# A nanobody against a Synechococcales nucleotidyl transferase domain protein

The target, a polymerase nucleotidyl transferase domain-containing protein from Synechococcales: MTSIPPPLVTREALRAFTQRLVEHLAPQKVILFGSQARGRARWDSDADILVVMPFEGSSFEQRLTMLQVGASSFPVDLLLCRPEAAAQRYDWGDPFIREALDHGEVLHG

The starting binder, a nanobody of 125 residues: EVQLVESGGGLVQPGGSLRLSCAASGFTLDDYVMAWFRQAPGKEREGVSGINIRRGFTYYADSVKGRFTISSDNAKNTVYLQMNSLRPEDTAVYYCARSVDDKSEFFYEAEYVYWGKGTLVTVSS

The site spans three neighboring parts of the target. Gly57 to Phe60 offer backbone groups, serine hydroxyls and an aromatic ring where a loop enters a helix. Arg63, Asp77, Arg82 and Arg89 supply charges, while Trp92 to Phe96 present several rings. The binder's CDR2 loop meets this last stretch, and its CDR3 reaches all three.

Every structure and binding outcome here comes from a model, and none has been measured. Numbering is sequential along each chain, not by an antibody scheme. Each design is made from, and compared with, the best so far, called the reference.

## 1. Phe57Ser and Tyr108Lys

With Phe57Ser and Tyr108Lys, the nanobody is a far poorer predicted binder and is set aside. In the reference, binder Phe57 covers target Gly93, Asp94 and Pro95, and binder Tyr108 lies against target Arg82. The variant cannot be placed reliably. Serine probably covers too little surface, and lysine may be repelled by the arginine.

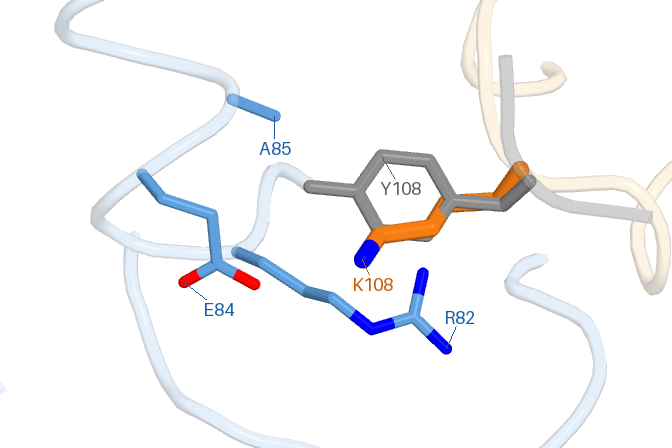
Tyr108Lys near target Arg82, Glu84 and Ala85, with the old side chain gray, the new one orange and target residues blue. Dashes in these pictures mark polar contacts in a single prediction; some don't hold up in repeat predictions, and the text doesn't count them.

## 2. Arg55Ile and Val100Phe

Arg55Ile and Val100Phe give a better predicted binder, which becomes the reference. In CDR2, isoleucine keeps the arginine's contact with target Phe96 and adds Pro95. In CDR3, phenylalanine reaches target Ser58 as well as Phe60. Binder Phe106 also gains target Arg89, and binder Glu111 gains target Ser58. Both changes plausibly improve nonpolar packing, but their contributions cannot be separated.

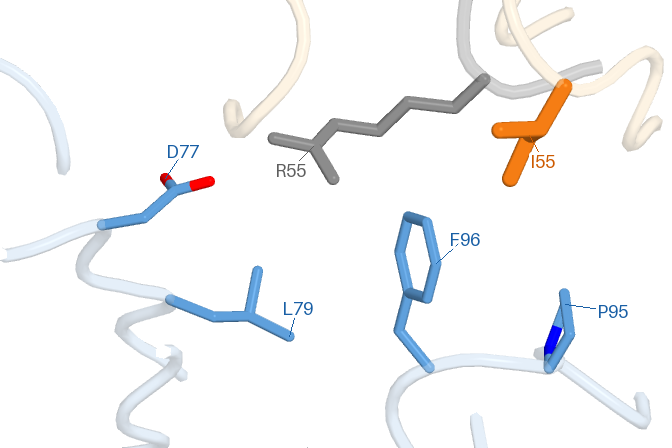
Arg55Ile with target Asp77, Leu79, Pro95 and Phe96.

## 3. Phe100Ala and Glu111Asn

By the model, Phe100Ala with Glu111Asn is less likely to bind, so neither is kept. Alanine still touches target Phe60 but no longer reaches Ser58. Asparagine preserves the glutamate's hydrogen bonds to target Ser59, yet loses the Ser58 contact and the salt bridge to Arg82. Those hydrogen bonds seem insufficient when both charge and bulk are removed.

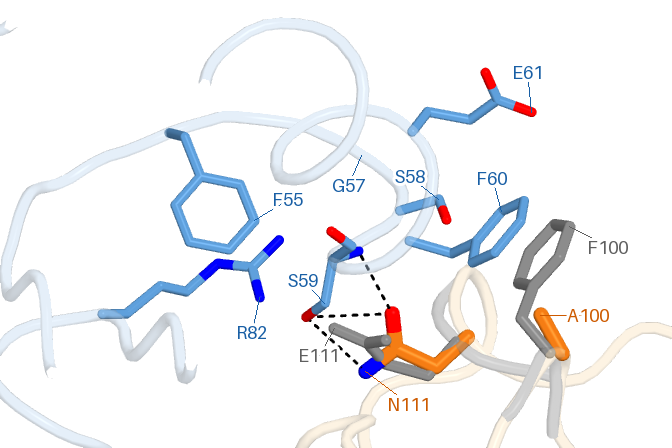
Glu111Asn and Phe100Ala beside target Ser58, Ser59, Phe60 and Arg82.

## 4. Tyr108Ile and Glu111Tyr

Combining Tyr108Ile and Glu111Tyr yields a much poorer predicted binder, and the reference stands. Both original side chains engage target Arg82, and the glutamate also bonds to the backbone and hydroxyl of target Ser59. No dependable complex emerges, perhaps because the arginine loses its aromatic neighbor and a countercharge together.

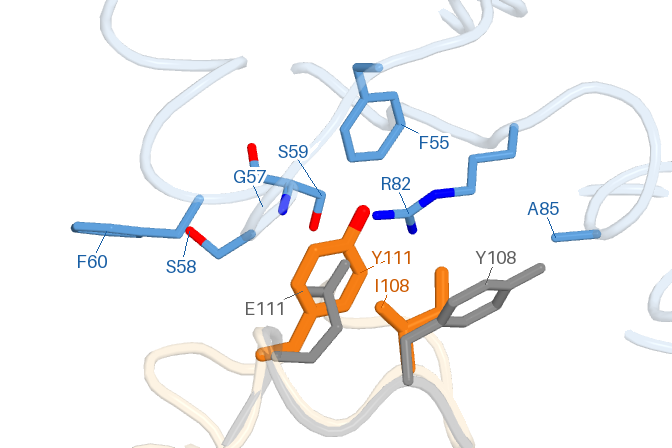
Glu111Tyr and Tyr108Ile, laid onto the reference pose, near target Ser59 and Arg82.

## 5. Ile55Thr and Phe100Tyr

Ile55Thr and Phe100Tyr leave predicted binding about the same and are not adopted. The smaller threonine retains target Phe96 but gives up Pro95. Tyrosine meets target Ser58 and Phe60 just as phenylalanine does. Both positions appear to tolerate a hydroxyl, and the proline contact looks dispensable.

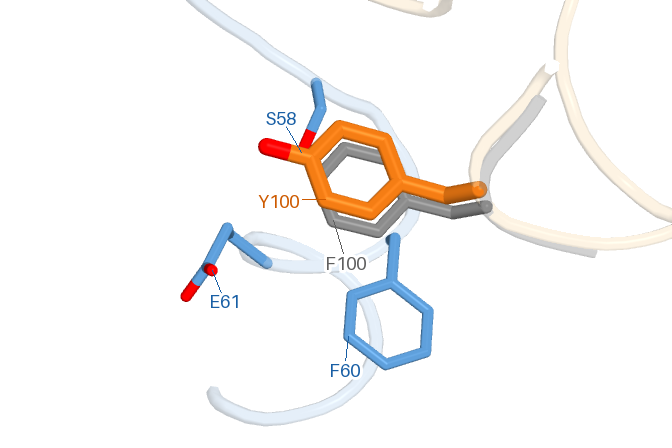
Phe100Tyr alongside target Ser58, Phe60 and Glu61.

## 6. Tyr59Ser and Lys103Val

The design carrying Tyr59Ser and Lys103Val is far less likely to bind, by the model, and is dropped. Serine still meets target Trp92, though with no ring to offer. Lysine had rested against target Arg63 and paired with Asp77, whereas valine only grazes Arg63, Leu79 and Arg89. Contacts also slip at binder Phe57, Glu105 and Phe106. The missing ring, the missing salt bridge or both may be responsible.

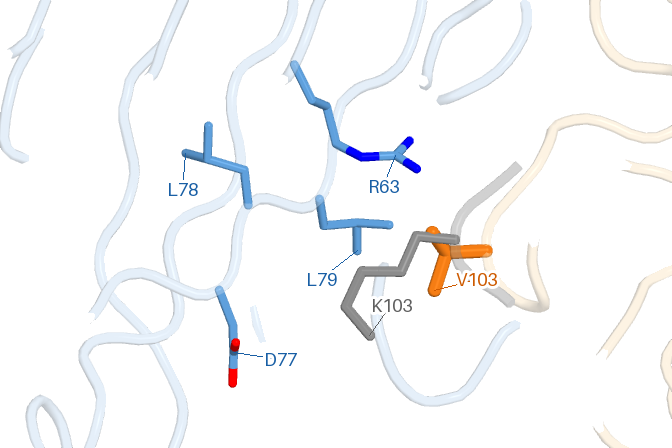
Lys103Val with target Arg63, Asp77, Leu78 and Leu79.

## 7. Tyr59Asp and Phe100Trp

Tyr59Asp and Phe100Trp make a poorer predicted binder, leaving the reference in place. Aspartate keeps the contact with target Trp92 and adds a hydrogen bond to it, while the new tryptophan retains target Ser58 and Phe60. Nearby, binder Phe106 loses target Arg89 and binder Phe107 loses target Trp92, as binder Phe57 and Lys65 pick up those partners. The added bond apparently fails to offset the lost tyrosine ring or the extra bulk.

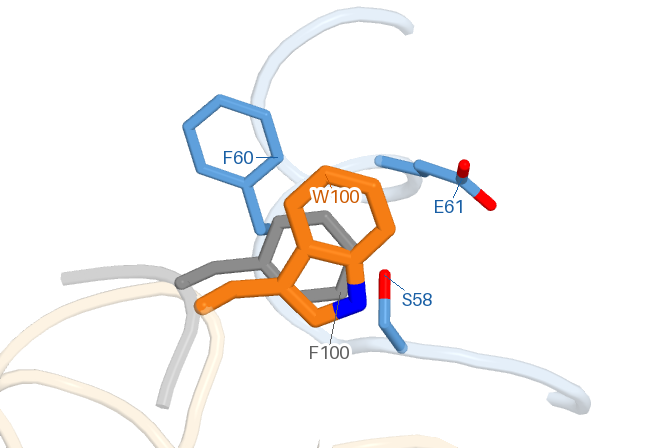
Phe100Trp next to target Ser58, Phe60 and Glu61.

## 8. Tyr59Arg and Phe106Leu

With Tyr59Arg and Phe106Leu, the model finds binding less likely, and both are discarded. Arginine stays against target Trp92 and bonds to its backbone. Leucine only brushes that tryptophan, where phenylalanine contacted both it and target Arg89. CDR2 also loses contacts with target Gly93 and Pro95. Removing both rings may leave this patch less well covered.

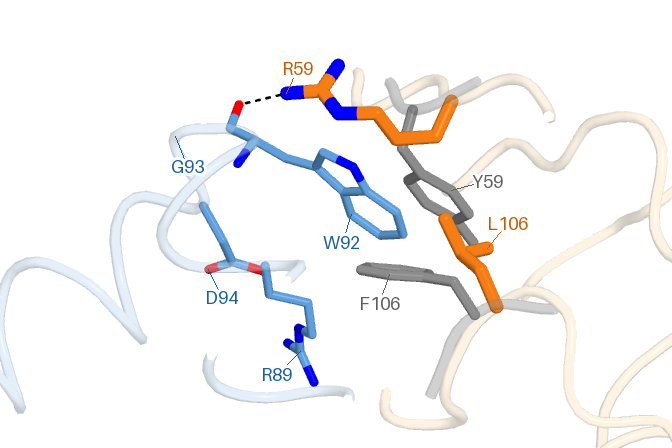
Tyr59Arg and Phe106Leu around target Arg89, Trp92, Gly93 and Asp94.

## 9. Arg54Phe and Phe57His

The CDR2 changes Arg54Phe and Phe57His produce a poorer predicted binder and go no further. Binder position 54 makes no consistent target contact in either form. Histidine keeps target Trp92 and Asp94 and bonds to the Trp92 backbone, but loses the phenylalanine's contacts with Gly93 and Pro95. Together with design 1, this suggests that a nonpolar ring suits this turn.

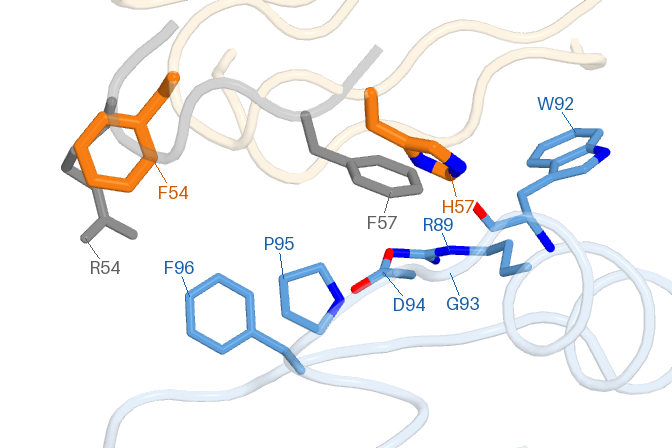
Phe57His and Arg54Phe with target Arg89 and Trp92 through Phe96.

## 10. Glu105Arg and Glu111Thr

Glu105Arg and Glu111Thr make binding far less likely in the model, so the reference holds. Both glutamates form salt bridges with target Arg82, and binder Glu105 also bonds to its backbone and touches target Cys81. The variant has no trustworthy placement. Removing these acids and adding a positive charge probably works against an arginine-rich surface.

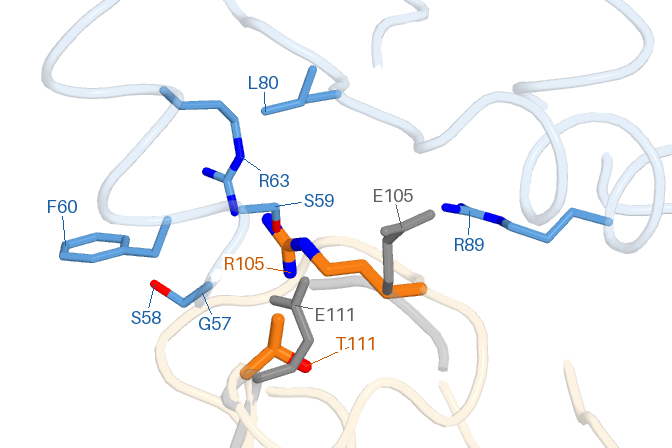
Glu105Arg and Glu111Thr, overlaid on the reference pose, with target Ser59, Arg63, Leu80 and Arg89.

## 11. Ile55Thr and Glu105Asp

Ile55Thr with Glu105Asp gives a comparable predicted binder, which does not replace the reference. Threonine now only skims target Phe96. The shorter aspartate gives up target Cys81 and Arg82 but forms a salt bridge with Arg89. Negative charge at binder position 105 may matter more than which arginine receives it.

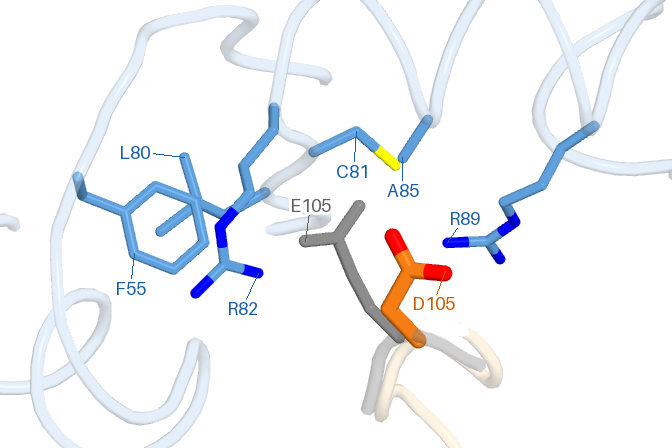
Glu105Asp among target Cys81, Arg82, Ala85 and Arg89.

## 12. Tyr108Asp and Glu111Ile

Tyr108Asp and Glu111Ile result in a far poorer predicted binder and are rejected. The model settles on no reliable arrangement, so the new contacts are unknown. An isoleucine side chain cannot reproduce the glutamate's bonds to target Ser59 and Arg82, and an acid replacing the tyrosine beside that arginine apparently does not compensate.

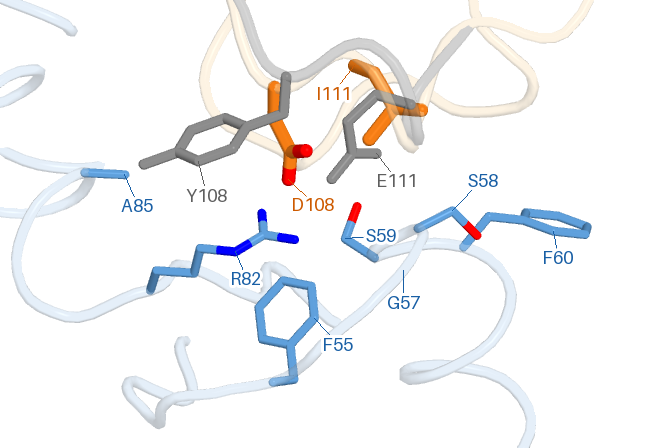
Glu111Ile and Tyr108Asp, superimposed on the reference pose, beside target Ser59, Arg82 and Ala85.

## 13. Asp101Glu and Tyr108Ile

After Asp101Glu and Tyr108Ile, the nanobody is much less likely to bind, by the model, and neither change is retained. Glutamate preserves the salt bridge to target Arg63 and adds contact with Phe60, while isoleucine still meets target Arg82. These contacts do not explain so large a loss. Designs 1, 4 and 12 also replace binder Tyr108 and fare very badly, though never with that change alone.

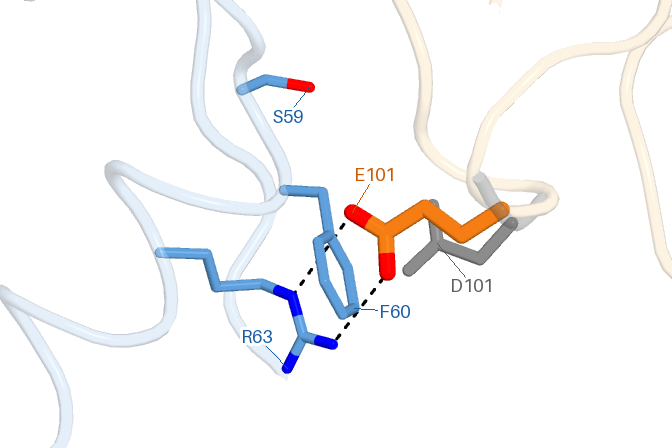
Asp101Glu near target Ser59, Phe60 and Arg63.

## 14. Ile55Arg and Lys103Thr

Pairing the reversion Ile55Arg with Lys103Thr gives a poorer predicted binder, which is set aside. Arginine touches target Phe96 but not Pro95. Threonine hydrogen bonds to target Arg63 and contacts Leu79, but cannot form the salt bridge with Asp77. Binder Phe57 and Phe106 lose contacts too, so the cost may be spread over both loops.

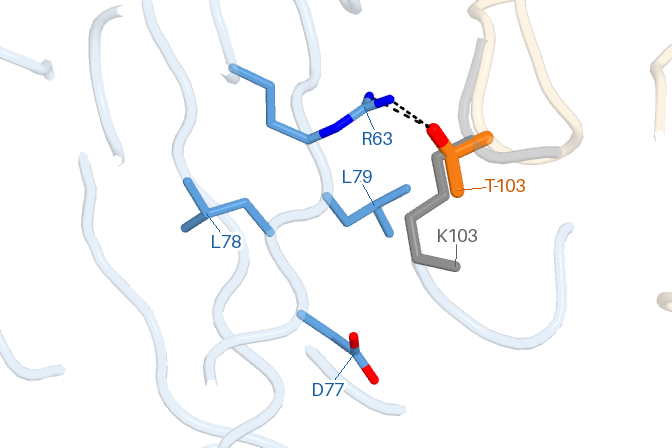
Lys103Thr beside target Arg63, Asp77, Leu78 and Leu79.

## 15. Lys103Thr and Phe106Leu

Lys103Thr and Phe106Leu lower the modelled likelihood of binding, and the reference is unchanged. Leucine retains target Arg89 and Trp92, and binder Tyr59 gains a hydrogen bond to target Asp94. Threonine again bonds to target Arg63 while leaving Asp77 without its lysine partner. That loss, shared with designs 6 and 14, is the likeliest explanation.

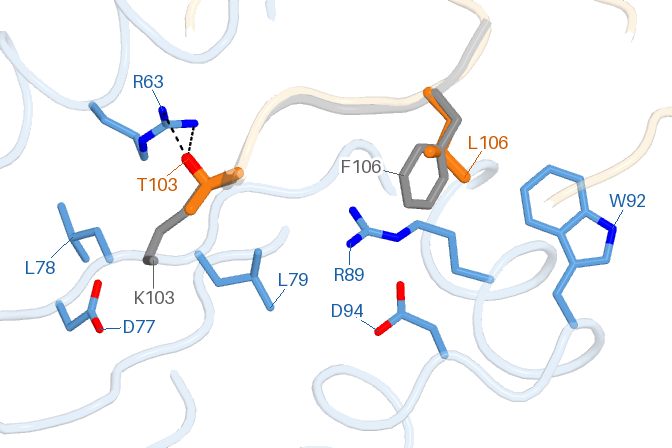
Lys103Thr and Phe106Leu with target Arg63, Asp77, Arg89 and Trp92.

## 16. Asn52Met and Ala110Ser

With Asn52Met and Ala110Ser, the nanobody is more likely to bind, by the model, and becomes the reference. Asparagine had no lasting target contact, whereas the flexible, nonpolar methionine reaches from CDR2 to target Phe96. In CDR3, serine keeps alanine's contact with target Gly57 and adds a hydrogen bond to its backbone. Either addition could account for the gain.

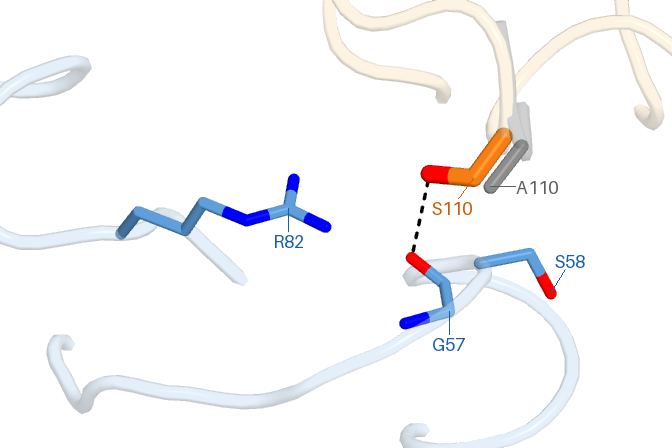
Ala110Ser near target Gly57, Ser58 and Arg82.

## 17. Tyr59Phe and Ser110Gly

Tyr59Phe and Ser110Gly leave the design about as likely to bind, by the model, and are not carried forward. Phenylalanine keeps a ring against target Trp92, unlike the serine, aspartate and arginine of poorer designs. Glycine loses target Gly57 and only grazes Ser58, while contacts shift at binder Lys103 and Glu105. Neither hydroxyl seems essential, which hints that binder Met52 matters more in design 16.

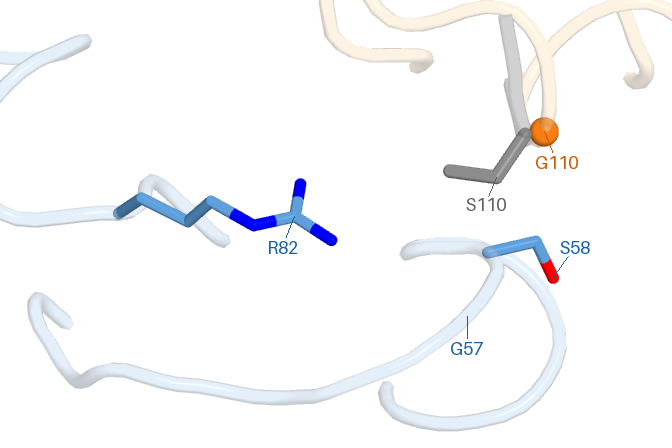
Ser110Gly with target Gly57, Ser58 and Arg82.

## 18. Phe106Ile and Val113Pro

The CDR3 changes Phe106Ile and Val113Pro give a better predicted binder, and both are kept. Isoleucine only brushes target Arg89, where phenylalanine met both Arg89 and Trp92, and binder position 113 has no stable target contact before or after. Binder Tyr59 gains a hydrogen bond to target Asp94, but binder Phe57 leaves target Trp92 and binder Lys103 leaves target Arg63. The contacts do not clearly explain the gain, though proline might help hold the loop in shape.

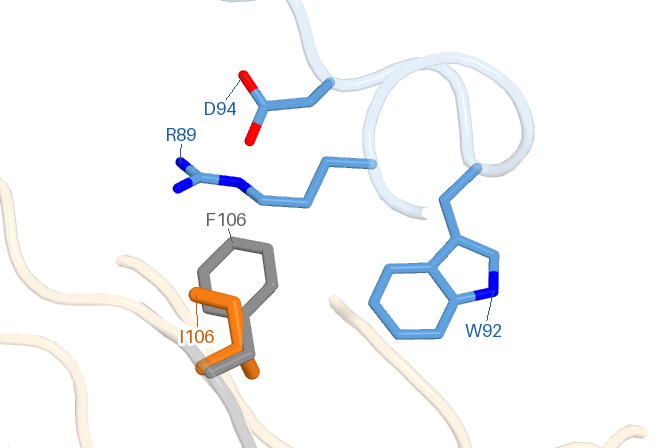
Phe106Ile beside target Arg89, Trp92 and Asp94.

## What the target wants

Design 18 is the best overall and a far better predicted binder than the start, with a confidently modelled interface. It carries Asn52Met, Arg55Ile, Val100Phe, Phe106Ile, Ala110Ser and Val113Pro.

Its sequence: EVQLVESGGGLVQPGGSLRLSCAASGFTLDDYVMAWFRQAPGKEREGVSGIMIRIGFTYYADSVKGRFTISSDNAKNTVYLQMNSLRPEDTAVYYCARSFDDKSEIFYESEYPYWGKGTLVTVSS

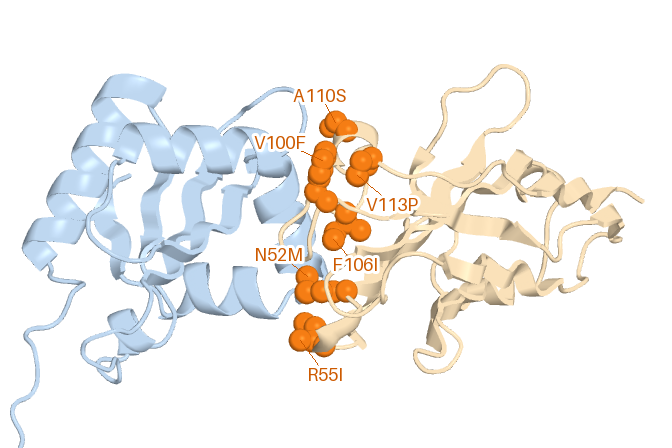
The whole final complex, with the target pale blue, the binder pale orange and side chains that differ from the start as orange spheres.

Because every change comes paired with another, preferences at single positions remain inferences. Over target Trp92 to Phe96, the predictions favor nonpolar cover: phenylalanine at binder position 57, tyrosine or phenylalanine at 59, and methionine and isoleucine at 52 and 55, with threonine tolerated at 55. Binder Phe107 also contacts this patch but is untested. Against target Ser58 and Phe60, they favor phenylalanine or tyrosine at binder position 100.

Elsewhere the predictions favor matched charges. Binder Glu111 engages target Ser59 and Arg82, with binder Tyr108 lying against the same arginine. An acid at binder position 105 pairs with target Arg82 or Arg89, binder Asp101 with target Arg63, and binder Lys103 with target Asp77.

The changes to avoid, by the model, are replacing binder Tyr108 or Glu111, removing the charge at 103, reversing it at 105, and putting small or strongly polar residues at 57 or 59. Designs that trade a salt bridge or a nonpolar ring for a new hydrogen bond are repeatedly poorer predicted binders.